Researcher: The target is a DUF937 domain-containing protein from Cyanophyceae.

Target sequence: MELTALLASFLTPFLPHLLKLGTPVAEEAGKTLGSKLGEGTWETAKQVWGKLSPKVAEKPLAQGALEALADNSQDNEAQEVWISQLTKMLAANSNLAEELQRLLDKDAKVVKQAVSVSQTVVGDRNIVIGNSSGFFNLTQSQVVR

Starting minibinder sequence: MSDDDKREIRKEVRILIKIAKRRGLNKSEATIIVDKVIDDLADDGGDDDYVEELRDAFEAFLDELDK

Folding the sequences together gives this model.
């Protein structure tokens, strides 16, 4: 699995908690999810996020894609945008890419296990009604209130 | 422009529109974000046709925020 795809797959389940890092609720939720995906995965996710987050904060499209993924981890369009942004980020920052590769290699068993578990959950692609069906989100708008 | 580029632009526009609506951004705030995205594309050596198409796709959305 390529570095970009591995990073995206590994981080996606943790995004709701990583984006709110620094709160006790996010820390507990991240640790709980991490224990379901494999021991040490939350700590590894925080280390990966610590290296990425300064660059993400500079890129509105990357930040927006991650927020959309945090709201819905099965948002394939947001995932594709995130992967595209991450690819550009790593191509422009070879030191960052090397640091992330070393981090993932150091914890490779933990990372691969977490990705495998996450892909089993995310693998239900039949719920997604094609990539152009924006109409389904109208009921999720603020129409109720 | 290739069909792949057009699909990429549509996804990017959709993401930014969703975030602008989720955060309740007004036109001024959304314009700042769009301008930053365009600057990033130019800094990365982005295709002028790609950048212009992205801007055009956002114009209708920005106008709706003004209402």
């Amino acid at each position: 699995m390529e570095l970009t795809a591995l990073l995206a797959s590994f981080l996606t389940p943790f995004l709701p908690h990583l984006l709110k890092l620094g709160t006790p609720v996010a820390e507990e939720a991240g640790k709980t999810l991490g224990s379901k995906l494999g021991e040490g995965t939350w700590e590894t996710a925080k280390q990966v996020w610590g290296k990425l987050s300064p660059k993400v904060a500079e890129k509105p499209l990357a930040q927006g894609a991650l927020e959309a993924l945090a709201d819905n981890s099965q948002d394939n369009e947001a995932q594709e945008v995130w992967i595209s942004q991450l690819t550009k980020m790593l191509a422009a920052n070879s030191n960052l890419a090397e640091e992330l590769q070393r981090l993932l290699d150091k914890d490779a068993k933990v990372v691969k296990q977490a990705v495998s578990v996450s892909q089993t959950v995310v693998g239900d692609r039949n719920i997604v009604i094609g990539n152009s069906s924006g109409f389904f989100n109208l009921t999720q708008s603020q129409v109720v209130r | 422009m290739s069909d792949d580029d057009k699909r990429e632009i549509r996804k990017e526009v959709r993401i930014l529109i969703k975030i602008a609506k989720r955060r309740g951004l007004n036109k001024s705030e959304a314009t700042i974000i769009v301008d930053k995205v365009i600057d990033d594309l130019a800094d990365d050596g982005g295709d002028d046709d790609y950048v212009e198409e992205l801007r055009d796709a956002f114009e209708a959305f920005l106008d709706e925020l003004d209402k």

Modeller: All structures and binding effects here come from computation, not measurement.

Researcher: The first trial gives the binder arginine in place of Glu12, aspartate in place of Ile15 and glutamate in place of Asp40. What happens?

Modeller: Predicted affinity falls sharply. Originally, binder Glu12 and Ile15 cover a nonpolar target patch including Leu61, Ala78 and Val81, while Asp40 pairs with target Lys59. Burying aspartate is plausibly costly, but the variant cannot be placed reliably. The start remains the best design so far.

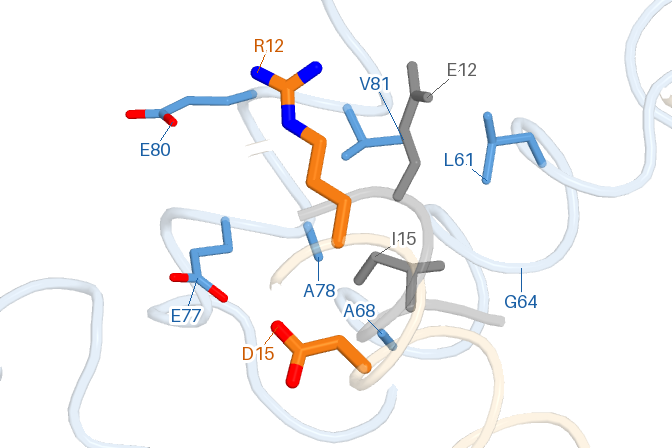
Binder Asp15 and Arg12 overlaid on the earlier pose near target Leu61, Ala78 and Val81, with old side chains gray, new ones orange and target residues blue. In every panel, a dashed line is a polar contact in that particular model; the discussion ignores those that don't recur across predictions.

Researcher: What about glutamine in place of Glu12, arginine in place of Ile38 and tyrosine in place of Gly46?

Modeller: Predicted binding is much stronger, and all three carry forward. The glutamine keeps target Leu61 but leaves Val81, the loop tyrosine reaches target Lys88, and position 38 stays out of steady contact. Shedding a charge beside leucine and adding aromatic packing may both help.

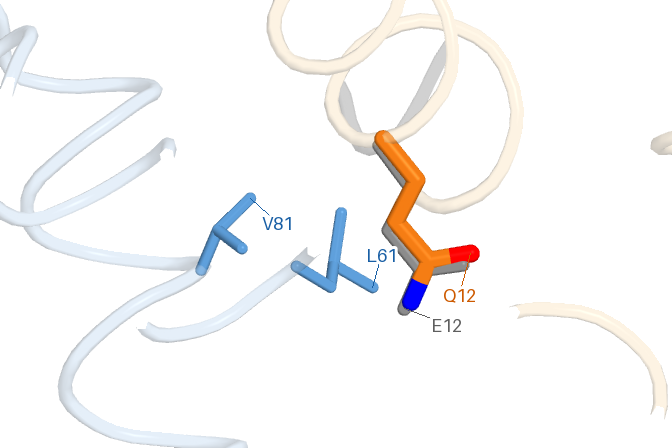
Glutamine in place of binder Glu12, near target Leu61 and Val81.

Researcher: On that design, histidine in place of Arg23 and arginine in place of Lys36?

Modeller: That is a far poorer predicted binder. Position 23 trades its salt bridge to target Glu67 for a hydrogen bond, while position 36 stays against target Pro60. Neither replacement is isolated, so the cause is uncertain.

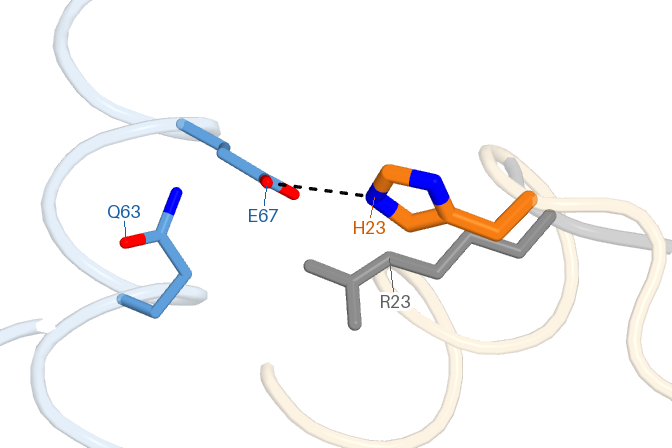
Histidine in place of binder Arg23, near target Gln63 and Glu67.

Researcher: Glutamine in place of Leu16, with valine in place of Arg23?

Modeller: Predicted affinity falls steeply, with no dependable pose. The replacements remove a hydrophobic partner for target Leu61 and a charged one for target Glu67, and either could matter.

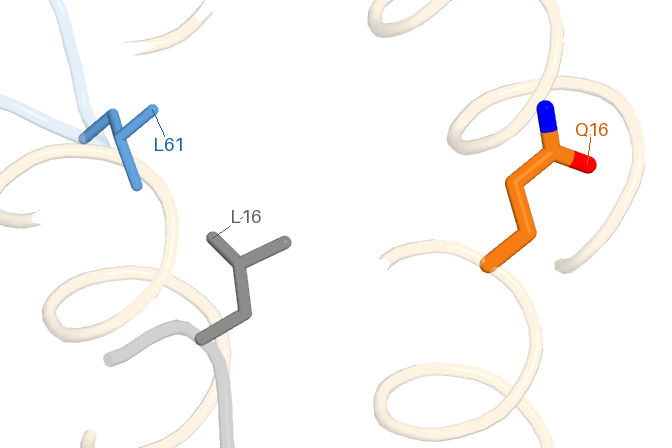
Binder Gln16 overlaid on the earlier pose, near target Leu61.

Researcher: How do leucine in place of Lys11 and lysine in place of Arg23 fare?

Modeller: Predicted binding is much weaker. Position 11 loses its salt bridge to target Glu80, but binder Arg7 supplies another, and the new lysine still pairs with target Glu67. The contacts leave the drop unexplained.

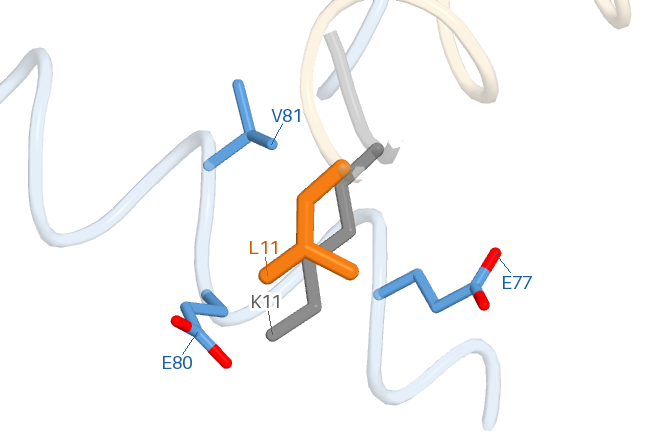
Leucine in place of binder Lys11, near target Glu77 and Glu80.

Researcher: And leucine in place of Lys11, arginine in place of Thr31 and asparagine in place of Lys67?

Modeller: Predicted affinity falls. The leucine lies against target Glu77 and Glu80, with binder Arg7 again taking over the salt bridge. The other two positions make no lasting contact before or after, so no cause stands out.

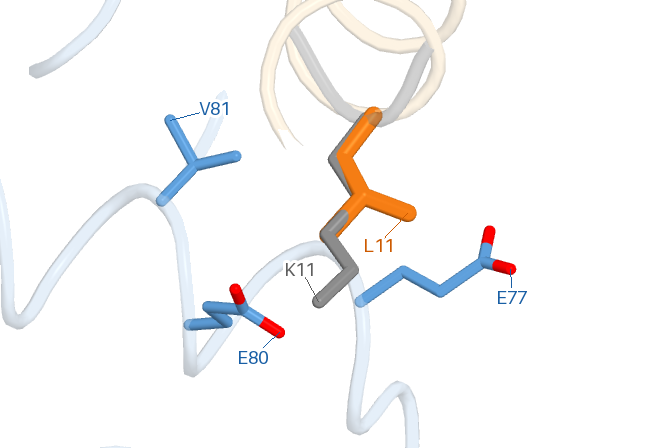
Binder Leu11 near target Glu77 and Glu80, with the old binder overlaid on the new pose.

Researcher: Valine in place of Ile15 and alanine in place of Arg23?

Modeller: Predicted binding is far weaker. The shorter valine no longer reaches target Val81, and alanine gives up the salt bridge to target Glu67. Both losses may contribute.

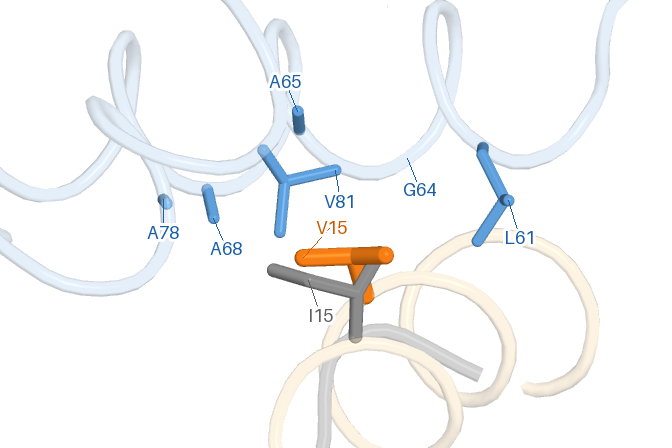
Valine in place of binder Ile15, near target Leu61, Ala78 and Val81.

Researcher: What comes of lysine in place of Arg23 and arginine in place of Asp40?

Modeller: A much poorer predicted binder, with an uncertain pose. The aspartate pairs with target Lys59, so a positive charge there might be repelled.

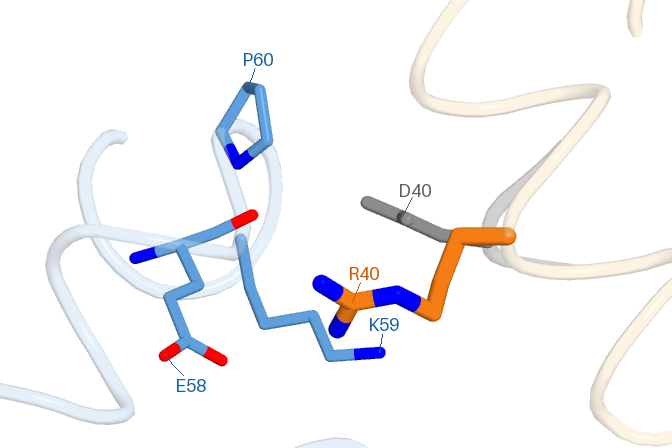
Binder Arg40 overlaid on the earlier pose, near target Glu58, Lys59 and Pro60.

Researcher: Arginine in place of Lys11 and valine in place of Leu41?

Modeller: Predicted affinity falls. The arginine touches target Glu80 without keeping lysine's salt bridge, and valine loses a glancing contact with target Leu61. New polar links to target Lys88 apparently do not compensate.

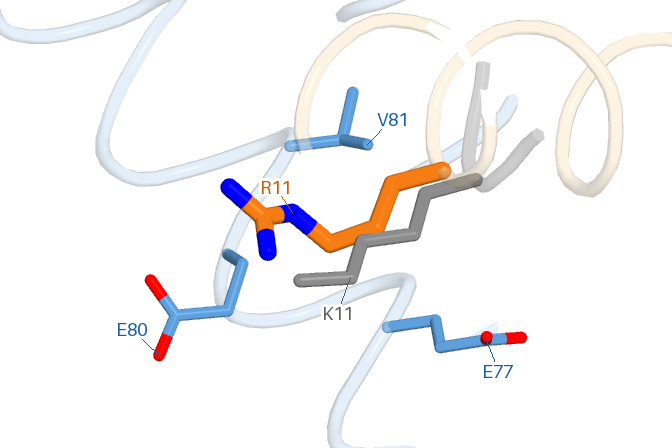
Arginine in place of binder Lys11, near target Glu77 and Glu80.

Researcher: What about methionine in place of Leu16, asparagine in place of Lys36 and glycine in place of Tyr46?

Modeller: Predicted binding is much weaker, and no trustworthy pose emerges. The old side chains rest on target Leu61, Pro60 and Lys88 respectively, so packing may suffer in several places.

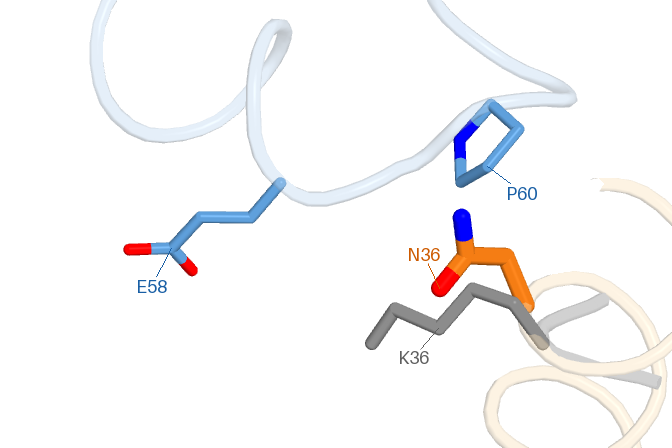
Binder Asn36 overlaid on the earlier pose, near target Glu58 and Pro60.

Researcher: Threonine in place of Ile19 and alanine in place of Val37?

Modeller: Predicted affinity rises, making this the best design so far. Where isoleucine presses on target Gly64, threonine only grazes it and Glu67. The alanine keeps target Pro60 but leaves Leu61. Smaller side chains may let the helices settle better, though the contacts alone do not explain the gain.

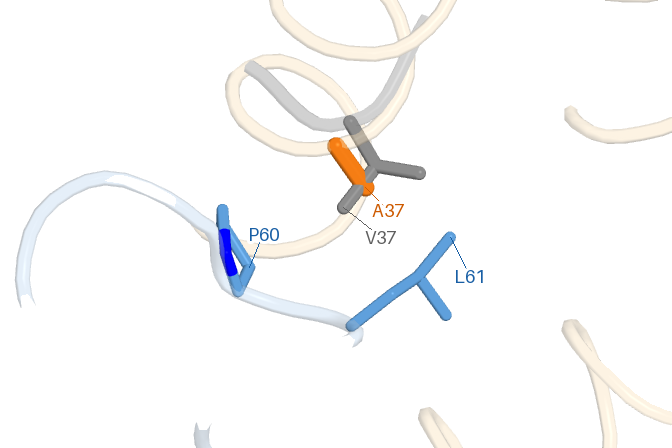
Alanine in place of binder Val37, near target Pro60 and Leu61.

Researcher: Building on that, histidine in place of Arg7, arginine in place of Lys36 and serine in place of Asp47?

Modeller: Predicted affinity is about the same, so none is kept. Position 36 retains target Pro60 and adds a hydrogen bond to the backbone of target Ala57, without evident benefit. The other positions remain outside the interface.

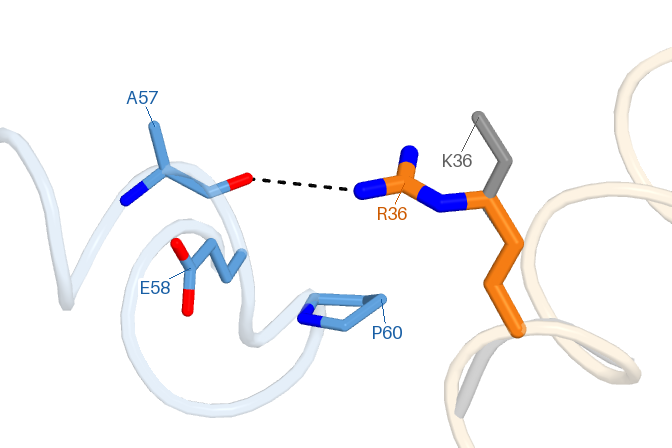
Arginine in place of binder Lys36, near target Ala57 and Pro60.

Researcher: Histidine in place of Arg7, with leucine in place of Lys11?

Modeller: Predicted binding hardly changes. The leucine preserves packing against target Glu77 and Glu80, and a new hydrogen bond from histidine to Glu80 may offset the lost salt bridge.

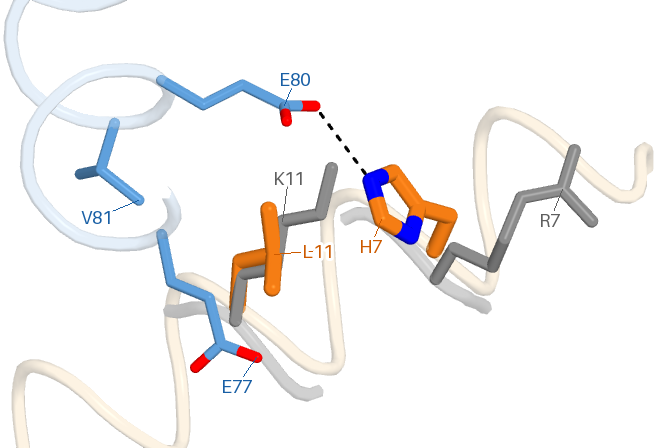
Binder Leu11 and His7, near target Glu77, Glu80 and Val81.

Researcher: How about leucine in place of Gln12, alanine in place of Ile15 and isoleucine in place of Leu41?

Modeller: This is a far poorer predicted binder, with no reliable placement. All three old residues touch target Leu61, and binder Ile15 spans the nonpolar patch across to target Val81. Alanine probably leaves that patch underfilled, although this trial does not isolate it.

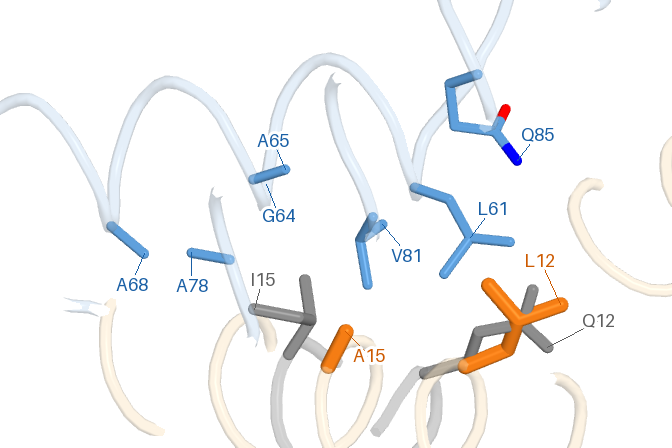
Binder Ala15 and Leu12, near target Leu61, Ala65 and Val81.

Researcher: Glutamate in place of Gln12, glutamate in place of Asp40 and valine in place of Tyr46?

Modeller: Predicted affinity falls sharply. Binder Glu12 gains polar links to target Gln85 and Lys88, and binder Glu40 keeps the bridge to target Lys59. However, valine loses tyrosine's contact with Lys88, and binder Ile15 slips off target Leu61 and Gly64. Lost packing may outweigh the added links.

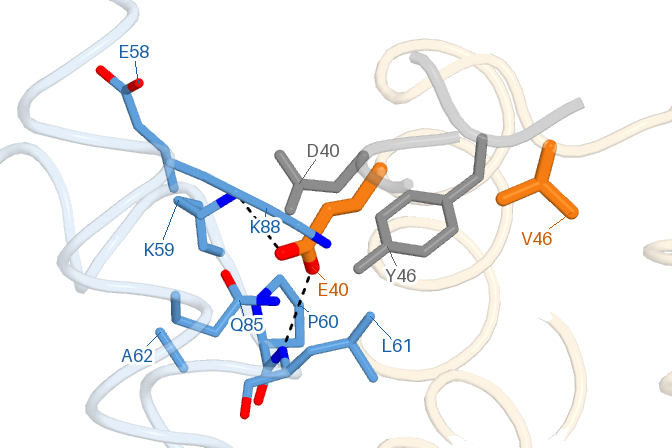
Binder Glu40 and Val46, with target Lys59, Leu61 and Lys88.

Researcher: What follows from glutamine in place of Arg22, aspartate in place of Ile33 and serine in place of Ala37?

Modeller: Predicted binding is weaker. Position 22 loses its salt bridges to target Glu67 and Asp71, and binder Lys18 and Arg23 lose theirs too. The aspartate and serine also set polar groups against target Pro60 and Leu61, which may add a cost.

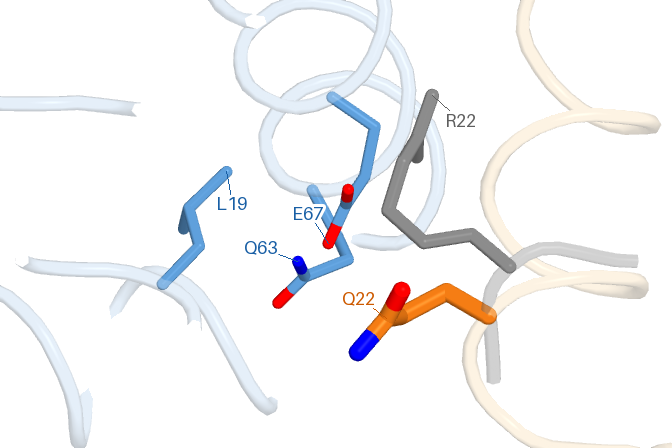
Binder Gln22 near target Gln63 and Glu67, with the old binder overlaid on the new pose.

Researcher: Leucine in place of Lys11, glycine in place of Glu29 and leucine in place of Ile33?

Modeller: Predicted affinity holds roughly level. Binder Arg7 takes over position 11's bridge to target Glu80, position 29 still has no steady partner, and position 33 still just brushes target Pro60.

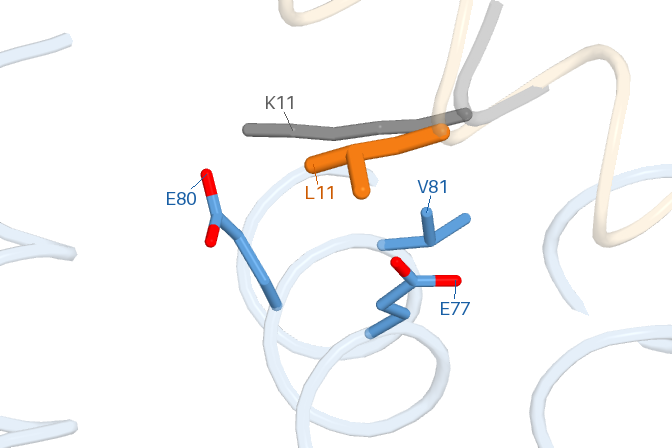
Leucine in place of binder Lys11, near target Glu77, Glu80 and Val81.

Researcher: And leucine in place of Lys11, histidine in place of Arg23 and leucine in place of Ile33?

Modeller: It is a comparable predicted binder. The leucines behave as before, and histidine hydrogen-bonds to target Glu67 instead of forming a salt bridge. The same histidine accompanies a large loss in the third trial, so its effect may depend on the surrounding sequence.

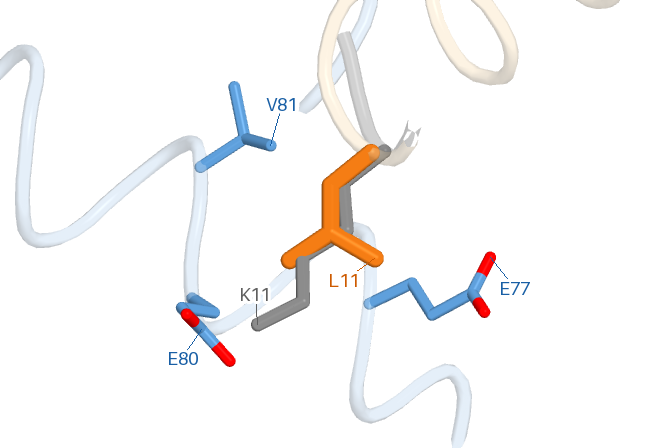
Leucine in place of binder Lys11, beside target Glu77 and Glu80.

Researcher: Arginine in place of Ile32 and serine in place of Asp40?

Modeller: Predicted binding is essentially unchanged. Position 32 stays off the interface, while serine loses the bridge to target Lys59 and only skims that region. New contacts from binder Lys36 to target Ala57 and Glu58 may compensate.

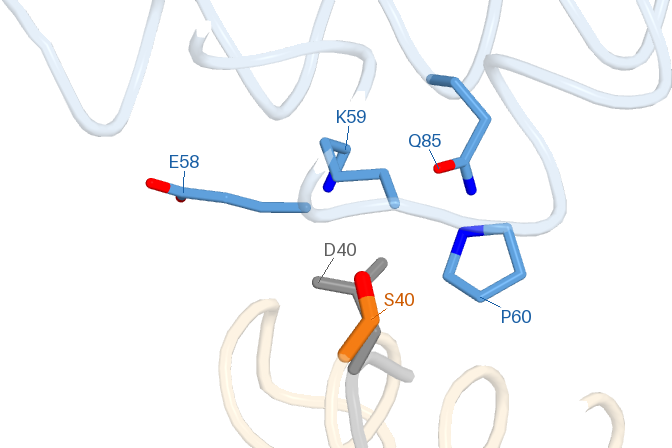
Serine in place of binder Asp40, near target Glu58, Lys59 and Pro60.

Researcher: Which design is best overall?

Modeller: The one from the eleventh trial, carrying Gln12, Thr19, Ala37, Arg38 and Tyr46. Its predicted binding is far stronger than the start's, and its interface is modelled with confidence.

Final sequence: MSDDDKREIRKQVRILIKTAKRRGLNKSEATIIVDKARDDLADDGYDDDYVEELRDAFEAFLDELDK

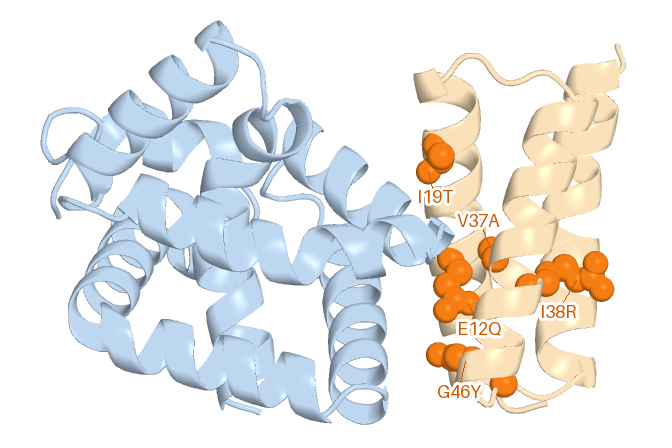
The final complex, with the target pale blue, the binder pale orange and side chains that differ from the start as orange spheres.

Researcher: What does this target want from a binder?

Modeller: The predictions favor a hydrophobic center on the binder's first helix, with Ile15 covering target Leu61, Gly64, Ala65, Ala78 and Val81, and binder Leu16 also meeting Leu61. Around it, basic binder residues at 14, 18, 22 and 23 face target Glu77, Asp75, Asp71 and Glu67. The salt bridges from binder positions 11, 23 and 40 appear dispensable in some combinations.

They also favor neutral glutamine at binder position 12, tyrosine at 46 against target Lys88, and small side chains at 19 and 37, though these arrive in groups and none earns sole credit. With the same caution, they argue against shrinking or charging binder Ile15, replacing Leu16 or Tyr46, neutralizing Arg22, or setting a positive charge opposite target Lys59.